User: The target is an allene oxide cyclase barrel-like domain-containing protein from Pseudonocardiaceae.

Target sequence: MKVQPWLVALALAGTLVGADHAGQRQATIELTAKRTLMSAPANIAVGAGFLSGGELTDGQGRAKVGEGFSHCGVLSVSVAVPPAVTTQCTSTFRLQEGELHLSGLREYRSIAGGFEPTAMAVTGGTGKYSTARGEAKVTRVTAADRADVGYRFTITLTD

Starting minibinder: NETFIYTQEQANEVYQAVQDYIKKYKKGKNPKPPKFTKKEKVLAVQLFADSESFDIVKEVVKQ

Modelled complex:
Amino acid sequence: MKVQPWLVALALAGTLVGADHAGQRQATIELTAKRTLMSAPANIAVGAGFLSGGELTDGQGRAKVGEGFSHCGVLSVSVAVPPAVTTQCTSTFRLQEGELHLSGLREYRSIAGGFEPTAMAVTGGTGKYSTARGEAKVTRVTAADRADVGYRFTITLTD
Amino acid sequence: NETFIYTQEQANEVYQAVQDYIKKYKKGKNPKPPKFTKKEKVLAVQLFADSESFDIVKEVVKQ
């Protein structure tokens, strides 16, 4: 294996083509989702579906910026007590400048209690977000003495 | 097969009623269990599925 200066330069030129990649900016959107409406099956079984809706506020949870909606289907129910319920979900965030669309798995111990922290893919959108791709990191924001269900979405767009 | 629609406010009302019942039960006050609709019983089970007091919740949903 010979290391030539210009082979290194070609690798650096390939790295400089990757510098086009390094010049690409990532936008980060932080949203707080507060669940306000839910439909749920009385019996949790594989193939059951459910819907949820909620209000989206900015990352500080102060100003309403839109609405979020999800549709989920139950893929598996573990034998644990309580069971872990694995679901495939799609979500649509309706924001002022367009929609963001997300997809991923969510783990529930109970549907009413909300899902465990997870990640979701940004699969696209509309309007401003028509070419959006990326990932949302989702964590819980709940009060211990209430049934409120809320999430913090940290969305990194790579387009 | 039955699907229920509920608001988060309705879920919070069920949660609070069950918590109040559990608290009095554990203090030995012999409280009357809240009277729940079928929807509210489903919510109570789901909201307390991971609770250490779930045996007490089962008494509420038997009504």

Expert: All structures and binding outcomes here are computed predictions, and none has been measured.

User: What does N1T do to the binder?

Expert: Predicted binding is essentially unchanged, so the starting design remains the incumbent. At the binder's flexible tip, Asn1 has no lasting contact, and Thr1 only grazes the target's Pro41. Elsewhere, binder Asn12 loses its packing against target Ala147.

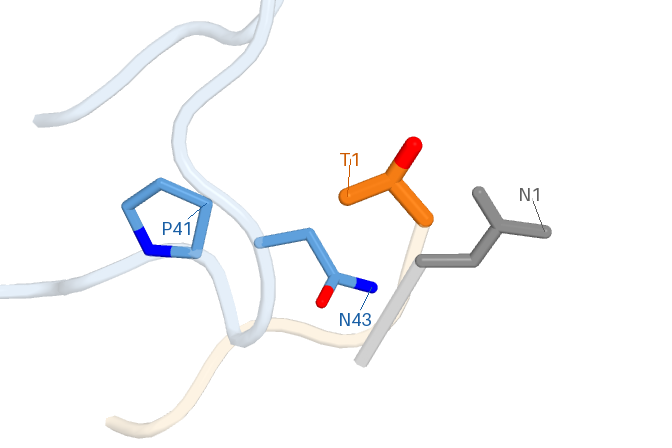
N1T near target Pro41 and Asn43, with the old side chain gray, the new one orange and target residues blue. Here and below, any dashes link polar atoms that lie close in one sampled model; the description keeps to bonds found in a majority of the models.

User: And F4W, in the binder's strand?

Expert: It brings a predicted loss and is dropped. Phe4 pairs its backbone with target Ala40 and rests its ring against target Ala42. With tryptophan, no reliable binding arrangement emerges, perhaps because the larger ring fits poorly there.

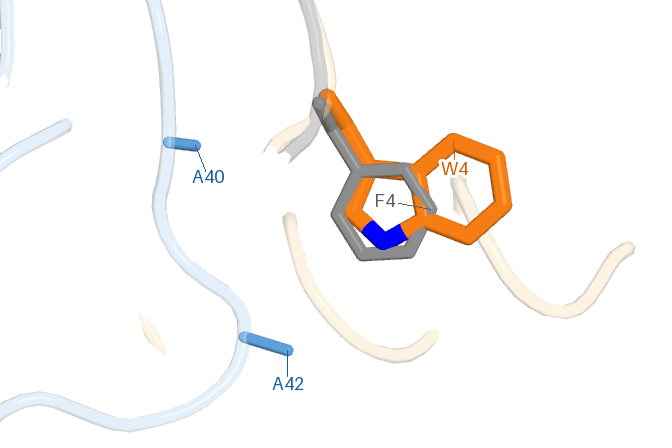
F4W with target Ala40 and Ala42.

User: How about A49S?

Expert: Predicted affinity holds steady, and the incumbent stays. Ala49, in a binder loop, brushes target Pro82 and Ser110. Serine brushes these and Arg109, but its hydroxyl finds no hydrogen-bond partner.

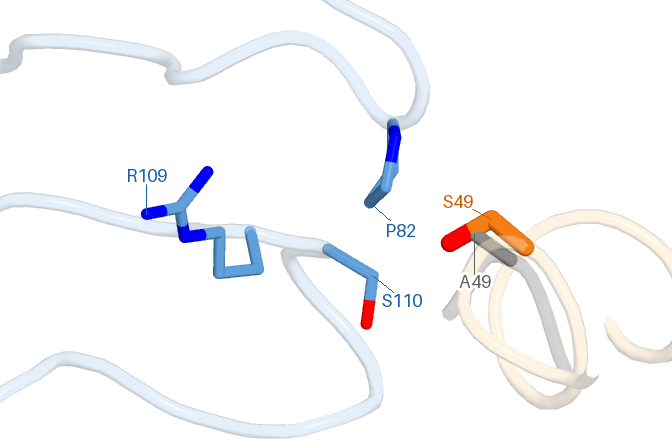
A49S with target Pro82, Arg109 and Ser110.

User: What happens with I5V?

Expert: Predicted binding is stronger, making this the new incumbent. Ile5 lies against target Ser39, whereas the shorter valine contacts Leu37, a better chemical match for a nonpolar side chain. Binder Asn1 also gains packing and hydrogen bonds with target Asn43, so the benefit may be partly indirect.

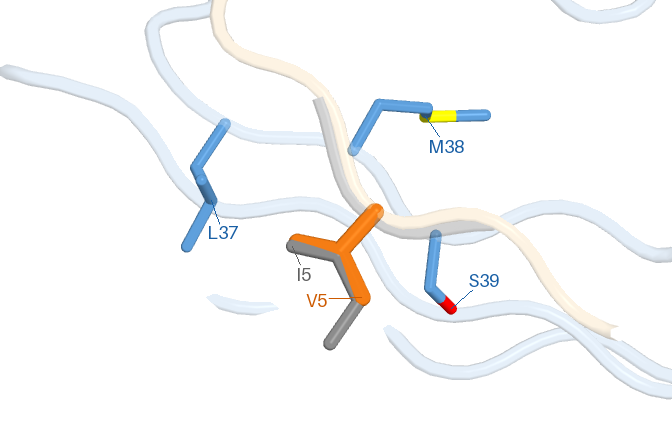
I5V with target Leu37, Met38 and Ser39.

User: What about T7Q, further along that strand?

Expert: It is expected to reduce affinity, so Thr7 stays. Both side chains only skim target Thr36 and Leu37. However, binder Val5 shifts from target Leu37 to Ser39, and binder Tyr6 loses target Ala112, although binder Leu47 gains target Ala147. Threonine's branched side chain favors strands and may help keep this one aligned.

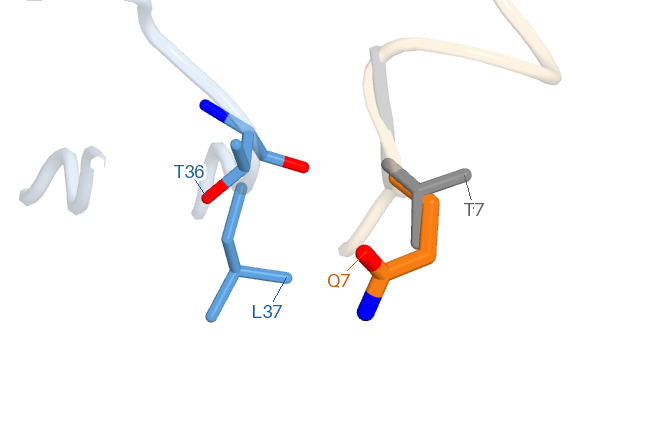
T7Q with target Thr36 and Leu37.

User: How does E2V fare?

Expert: The predicted loss is large, and the mutation is discarded. Glu2, in the loop before the strand, forms a backbone hydrogen bond with target Ala42. Valine could in principle do the same, yet the design has no dependable docked position. The contacts don't explain why.

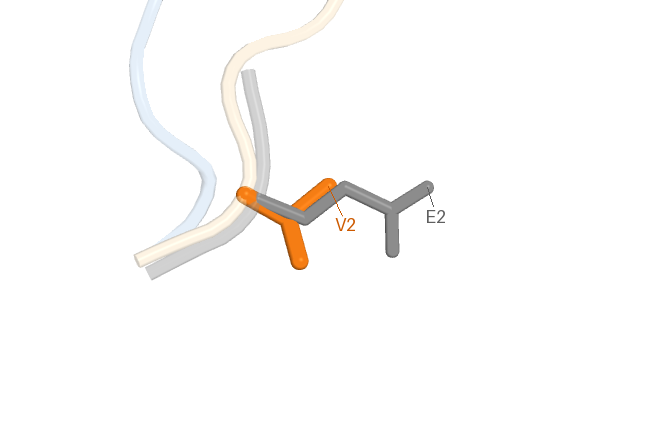
E2V, with no target residue near enough to draw.

User: And Q46P, in the binder's second helix?

Expert: Predicted binding is far weaker, so Gln46 stays. It hydrogen-bonds through its backbone to target Ser110, and both packs against Ala112 and bonds to that residue's backbone. With proline, the complex cannot be placed with confidence. Proline lacks glutamine's side-chain amide and a backbone NH, so it probably sacrifices bonding and strains the helix.

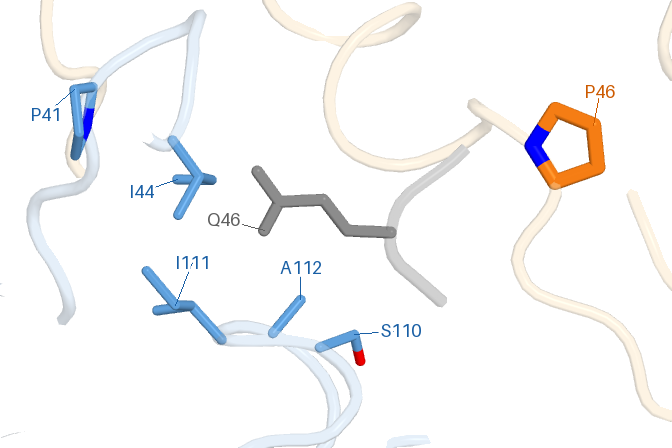
Q46P laid onto the earlier design's pose, with target Pro41, Ile44, Ser110, Ile111 and Ala112.

User: What does A11I do in the first helix?

Expert: It gives a large predicted gain and joins I5V in the incumbent. Ala11 hardly reaches target Ala147, while isoleucine nestles against both Met38 and Ala147, plausibly filling a hydrophobic gap. Binder Gln46 also gains packing and a hydrogen bond with target Ile111. The design does give up binder Tyr6's contact with target Ala112 and binder Asn12's hydrogen bond to target Asp148.

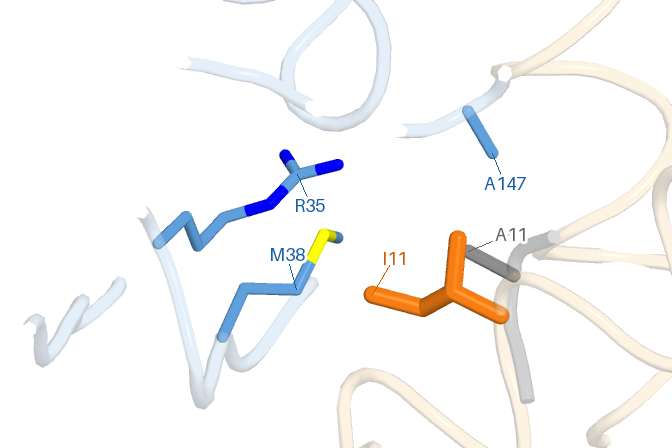
A11I with target Arg35, Met38 and Ala147.

User: What about V42A+L43H?

Expert: The pair is predicted to impair binding severely and is set aside. In the second helix, binder Val42 sits against target Ala42, and binder Leu43 lightly touches target Met38 and Ala112. The new design yields no trustworthy complex. Shrinking one nonpolar side chain and making its neighbor polar could weaken the interface or the fold, but the mutations can't be judged separately.

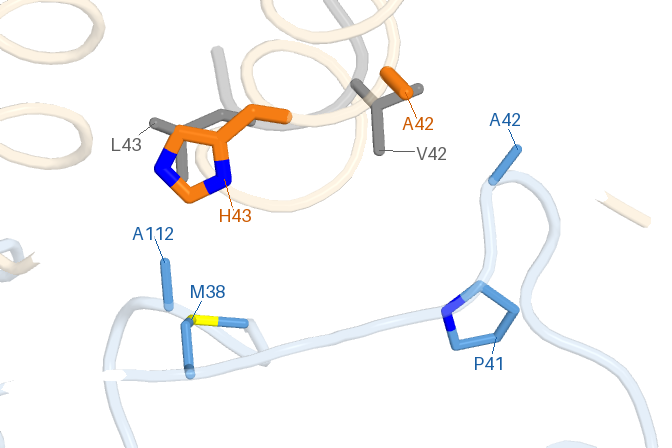
V42A+L43H with target Met38, Pro41, Ala42 and Ala112.

User: How does F4T compare with the incumbent?

Expert: Predicted affinity falls sharply, so Phe4 is retained. Threonine keeps the backbone bond to target Ala40 but loses the packing against Ala42. Binder Gln46 also loses its packing with target Ile111 and its bond to Ala112's backbone. Taken with F4W, this suggests that the site suits a ring of phenylalanine's size.

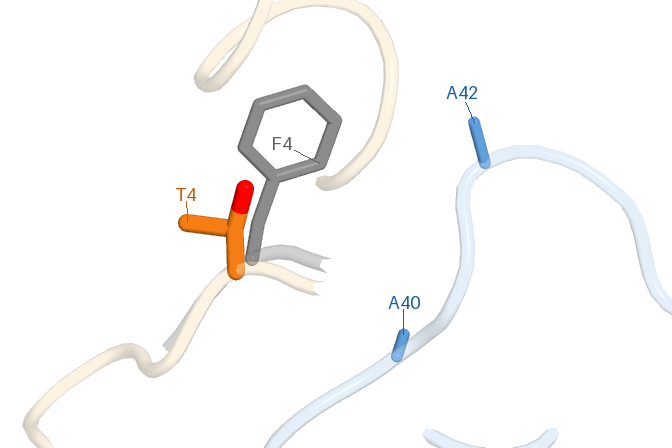
F4T with target Ala40 and Ala42.

User: And Y6L+I11E?

Expert: This is a large predicted loss, and neither mutation is kept. Binder Tyr6 pairs its backbone with target Met38 and leans on its side chain, while binder Ile11 contacts Met38 and Ala147. With both replaced, no convincing binding mode appears. Losing the ring or putting a charge in a nonpolar patch could each be responsible.

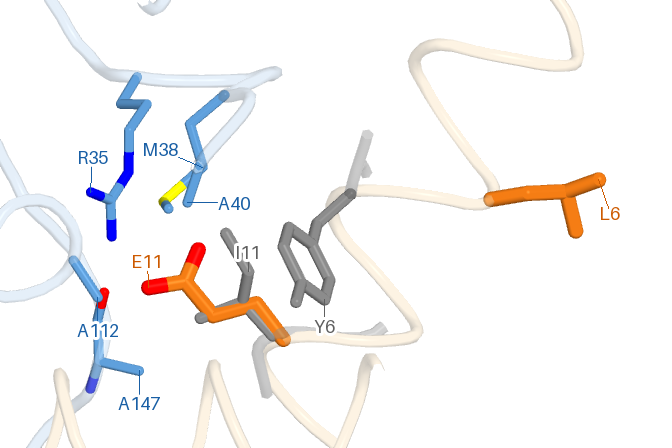
Y6L+I11E laid onto the earlier design's pose, with target Arg35, Met38, Ala40, Ala112 and Ala147.

User: What does Y6L do alone?

Expert: It too is expected to reduce affinity greatly, so Tyr6 stays. The binder again has no well-defined placement, suggesting that hydrophobicity alone cannot replace tyrosine's broad ring against target Met38. Since Y6L is enough for a large predicted loss, the effect of I11E remains unknown.

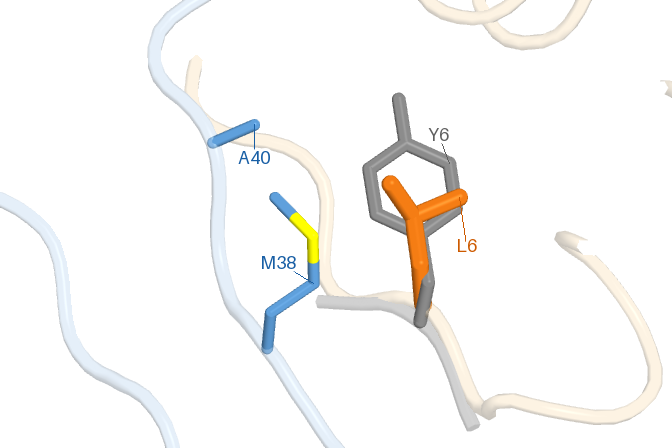
Y6L with target Met38 and Ala40.

User: What about Q8P, at the start of the first helix?

Expert: Predicted binding is much weaker, and the incumbent stands. Gln8 hydrogen-bonds to target Arg35 and the backbone of Ala147, and pairs its own backbone with Thr36. Proline keeps only the packing against Thr36. The likely cause is that it has neither a polar side chain nor a backbone NH to make those bonds.

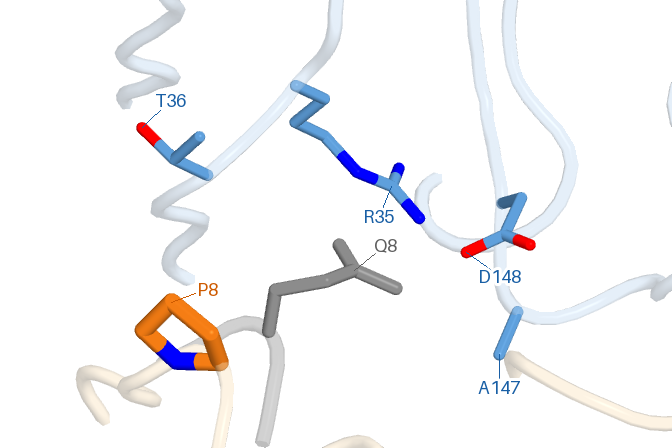
Q8P with target Arg35, Thr36, Ala147 and Asp148.

User: How does N12Y do?

Expert: The prediction is about level, so Asn12 stays. In the incumbent it makes only glancing contact with target Ala147 and Asp148. Tyrosine lies against both and hydrogen-bonds to Asp148, but binder Gln8 loses its bond to target Arg35. These changes may cancel out.

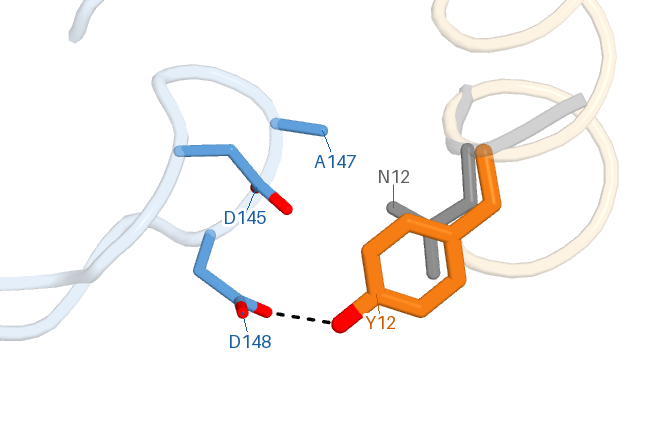
N12Y with target Asp145, Ala147 and Asp148.

User: And N1E?

Expert: It is predicted to impair binding and is not adopted. Asn1 now touches target Asn43 and bonds to the backbones of target Ala42 and Asn43. Glutamate keeps the Asn43 contacts and adds a bond to its side chain, but loses Ala42. Binder Thr3 gains target Pro41, while binder Gln8 loses its bond to target Arg35. The lost bonds may outweigh the additions, though the contacts are not decisive.

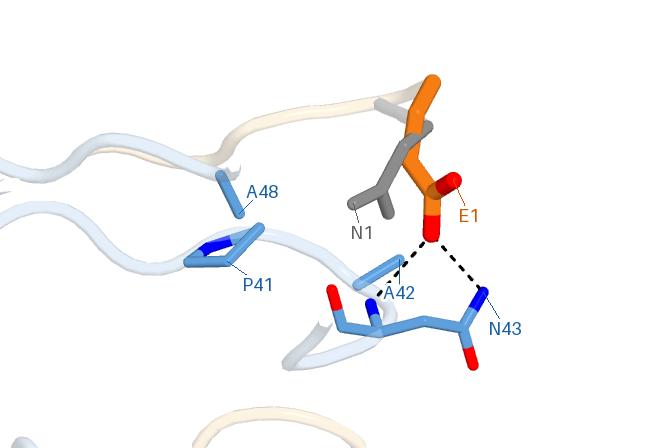
N1E with target Pro41, Ala42, Asn43 and Ala48.

User: What happens with Y6H?

Expert: Predicted affinity drops steeply, leaving the incumbent in place. Histidine preserves backbone pairing with target Met38 but not the side-chain packing. Binder Gln46 loses its bonds to the backbones of target Ile111 and Ala112, although binder Leu47 and Asp50 gain contacts with target Ser110 and Arg109, respectively. With Y6L, this implies that the site needs a large aromatic surface.

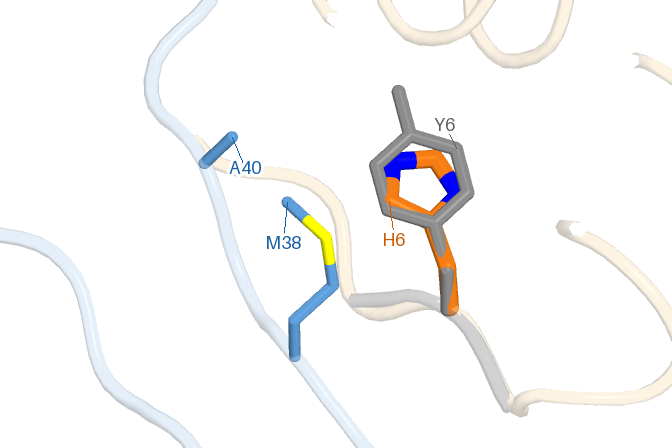
Y6H with target Met38 and Ala40.

User: What about A49I+S53D?

Expert: Together they are expected to enhance affinity, and both enter the incumbent. Ala49 only brushes target Pro82 and Ser110, whereas isoleucine settles against the nonpolar Val81 and Pro82. Binder Asp50 also gains packing with target Arg109. Loop position 53 has no persistent target contact as serine or aspartate. Ile49 offers the more visible explanation, but the credit belongs to the pair.

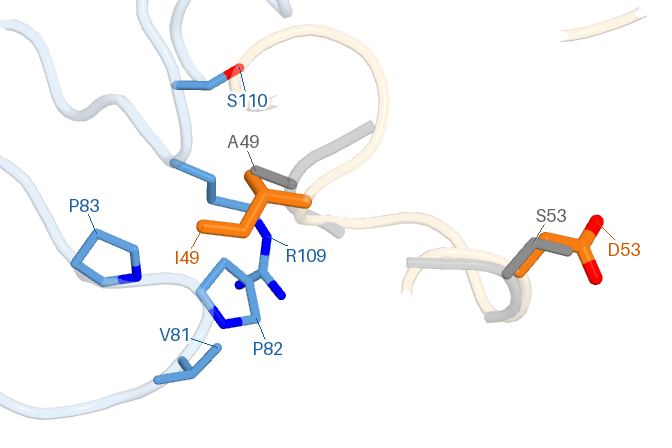
A49I+S53D with target Val81, Pro82, Pro83, Arg109 and Ser110.

User: How does Q16E fare?

Expert: Predicted binding is much the same, so Gln16 stays. Neither side chain at this first-helix position stays in touch with the target. Binder Asp50 loses its packing against target Arg109, with no evident cost.

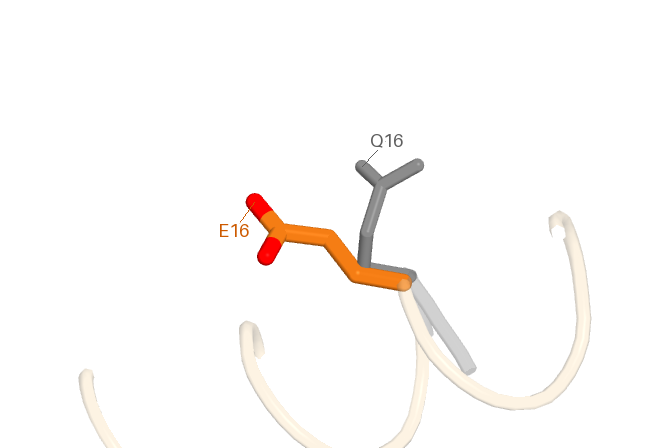
Q16E, with no target residue close enough to show.

User: And I49K?

Expert: It produces a predicted loss, so Ile49 stays. Lysine leaves target Val81 and Pro82 for Ser110, consistent with a charged side chain suiting that nonpolar patch poorly. Binder Phe4 loses its packing with target Ala42, and binder Gln46 with target Ser110 and Ile111. New contacts from binder Asn1 to target Asn43 and binder Thr3 to target Pro41 apparently don't compensate.

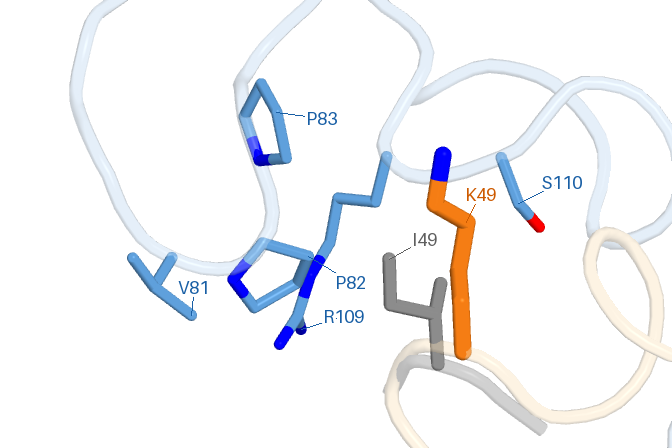
I49K with target Val81, Pro82, Pro83, Arg109 and Ser110.

User: Which design is best overall?

Expert: The one carrying I5V+A11I+A49I+S53D. Its predicted binding is far stronger than the starting design's, and its interface is modelled with confidence.

Final sequence: NETFVYTQEQINEVYQAVQDYIKKYKKGKNPKPPKFTKKEKVLAVQLFIDSEDFDIVKEVVKQ

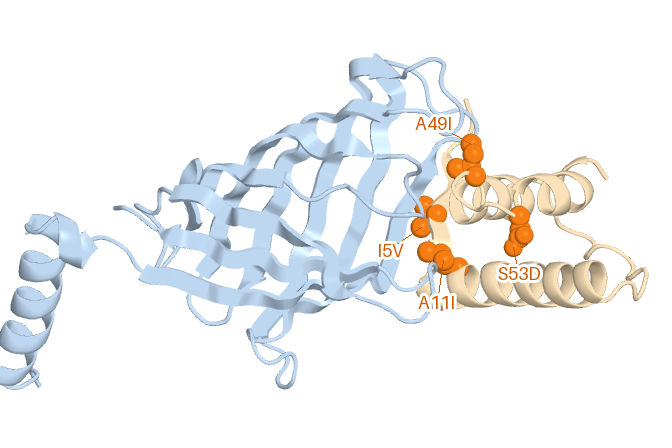
The final complex, with the target pale blue, the binder pale orange and side chains that differ from the start as orange spheres.

User: What does this target want from a binder?

Expert: The predictions favor an extended segment whose backbone pairs with target Thr36, Met38, Ala40 and Ala42, through binder Gln8, Tyr6, Phe4 and Glu2. Side chains must fit too: Phe4 against target Ala42, the smaller Val5 against Leu37, and Tyr6 and the bulky, nonpolar Ile11 against Met38.

They also favor glutamines that can hydrogen-bond, with binder Gln8 reaching target Arg35 and Ala147, and binder Gln46 engaging the Ser110 to Ala112 loop. Binder Ile49, introduced with Asp53, covers target Val81 and Pro82. Binder Tyr15 lies along target Asp145 to Ala147, and binder Asp50 forms salt bridges with target Arg109 and Arg146, though neither position is tested by mutation.

On the binder, the predictions argue against proline at 8 or 46, tryptophan or threonine at 4, leucine or histidine at 6, and lysine at 49, as well as N1E, E2V, T7Q and V42A+L43H. Positions 12 and 16 tolerate the replacements tried, without a predicted gain.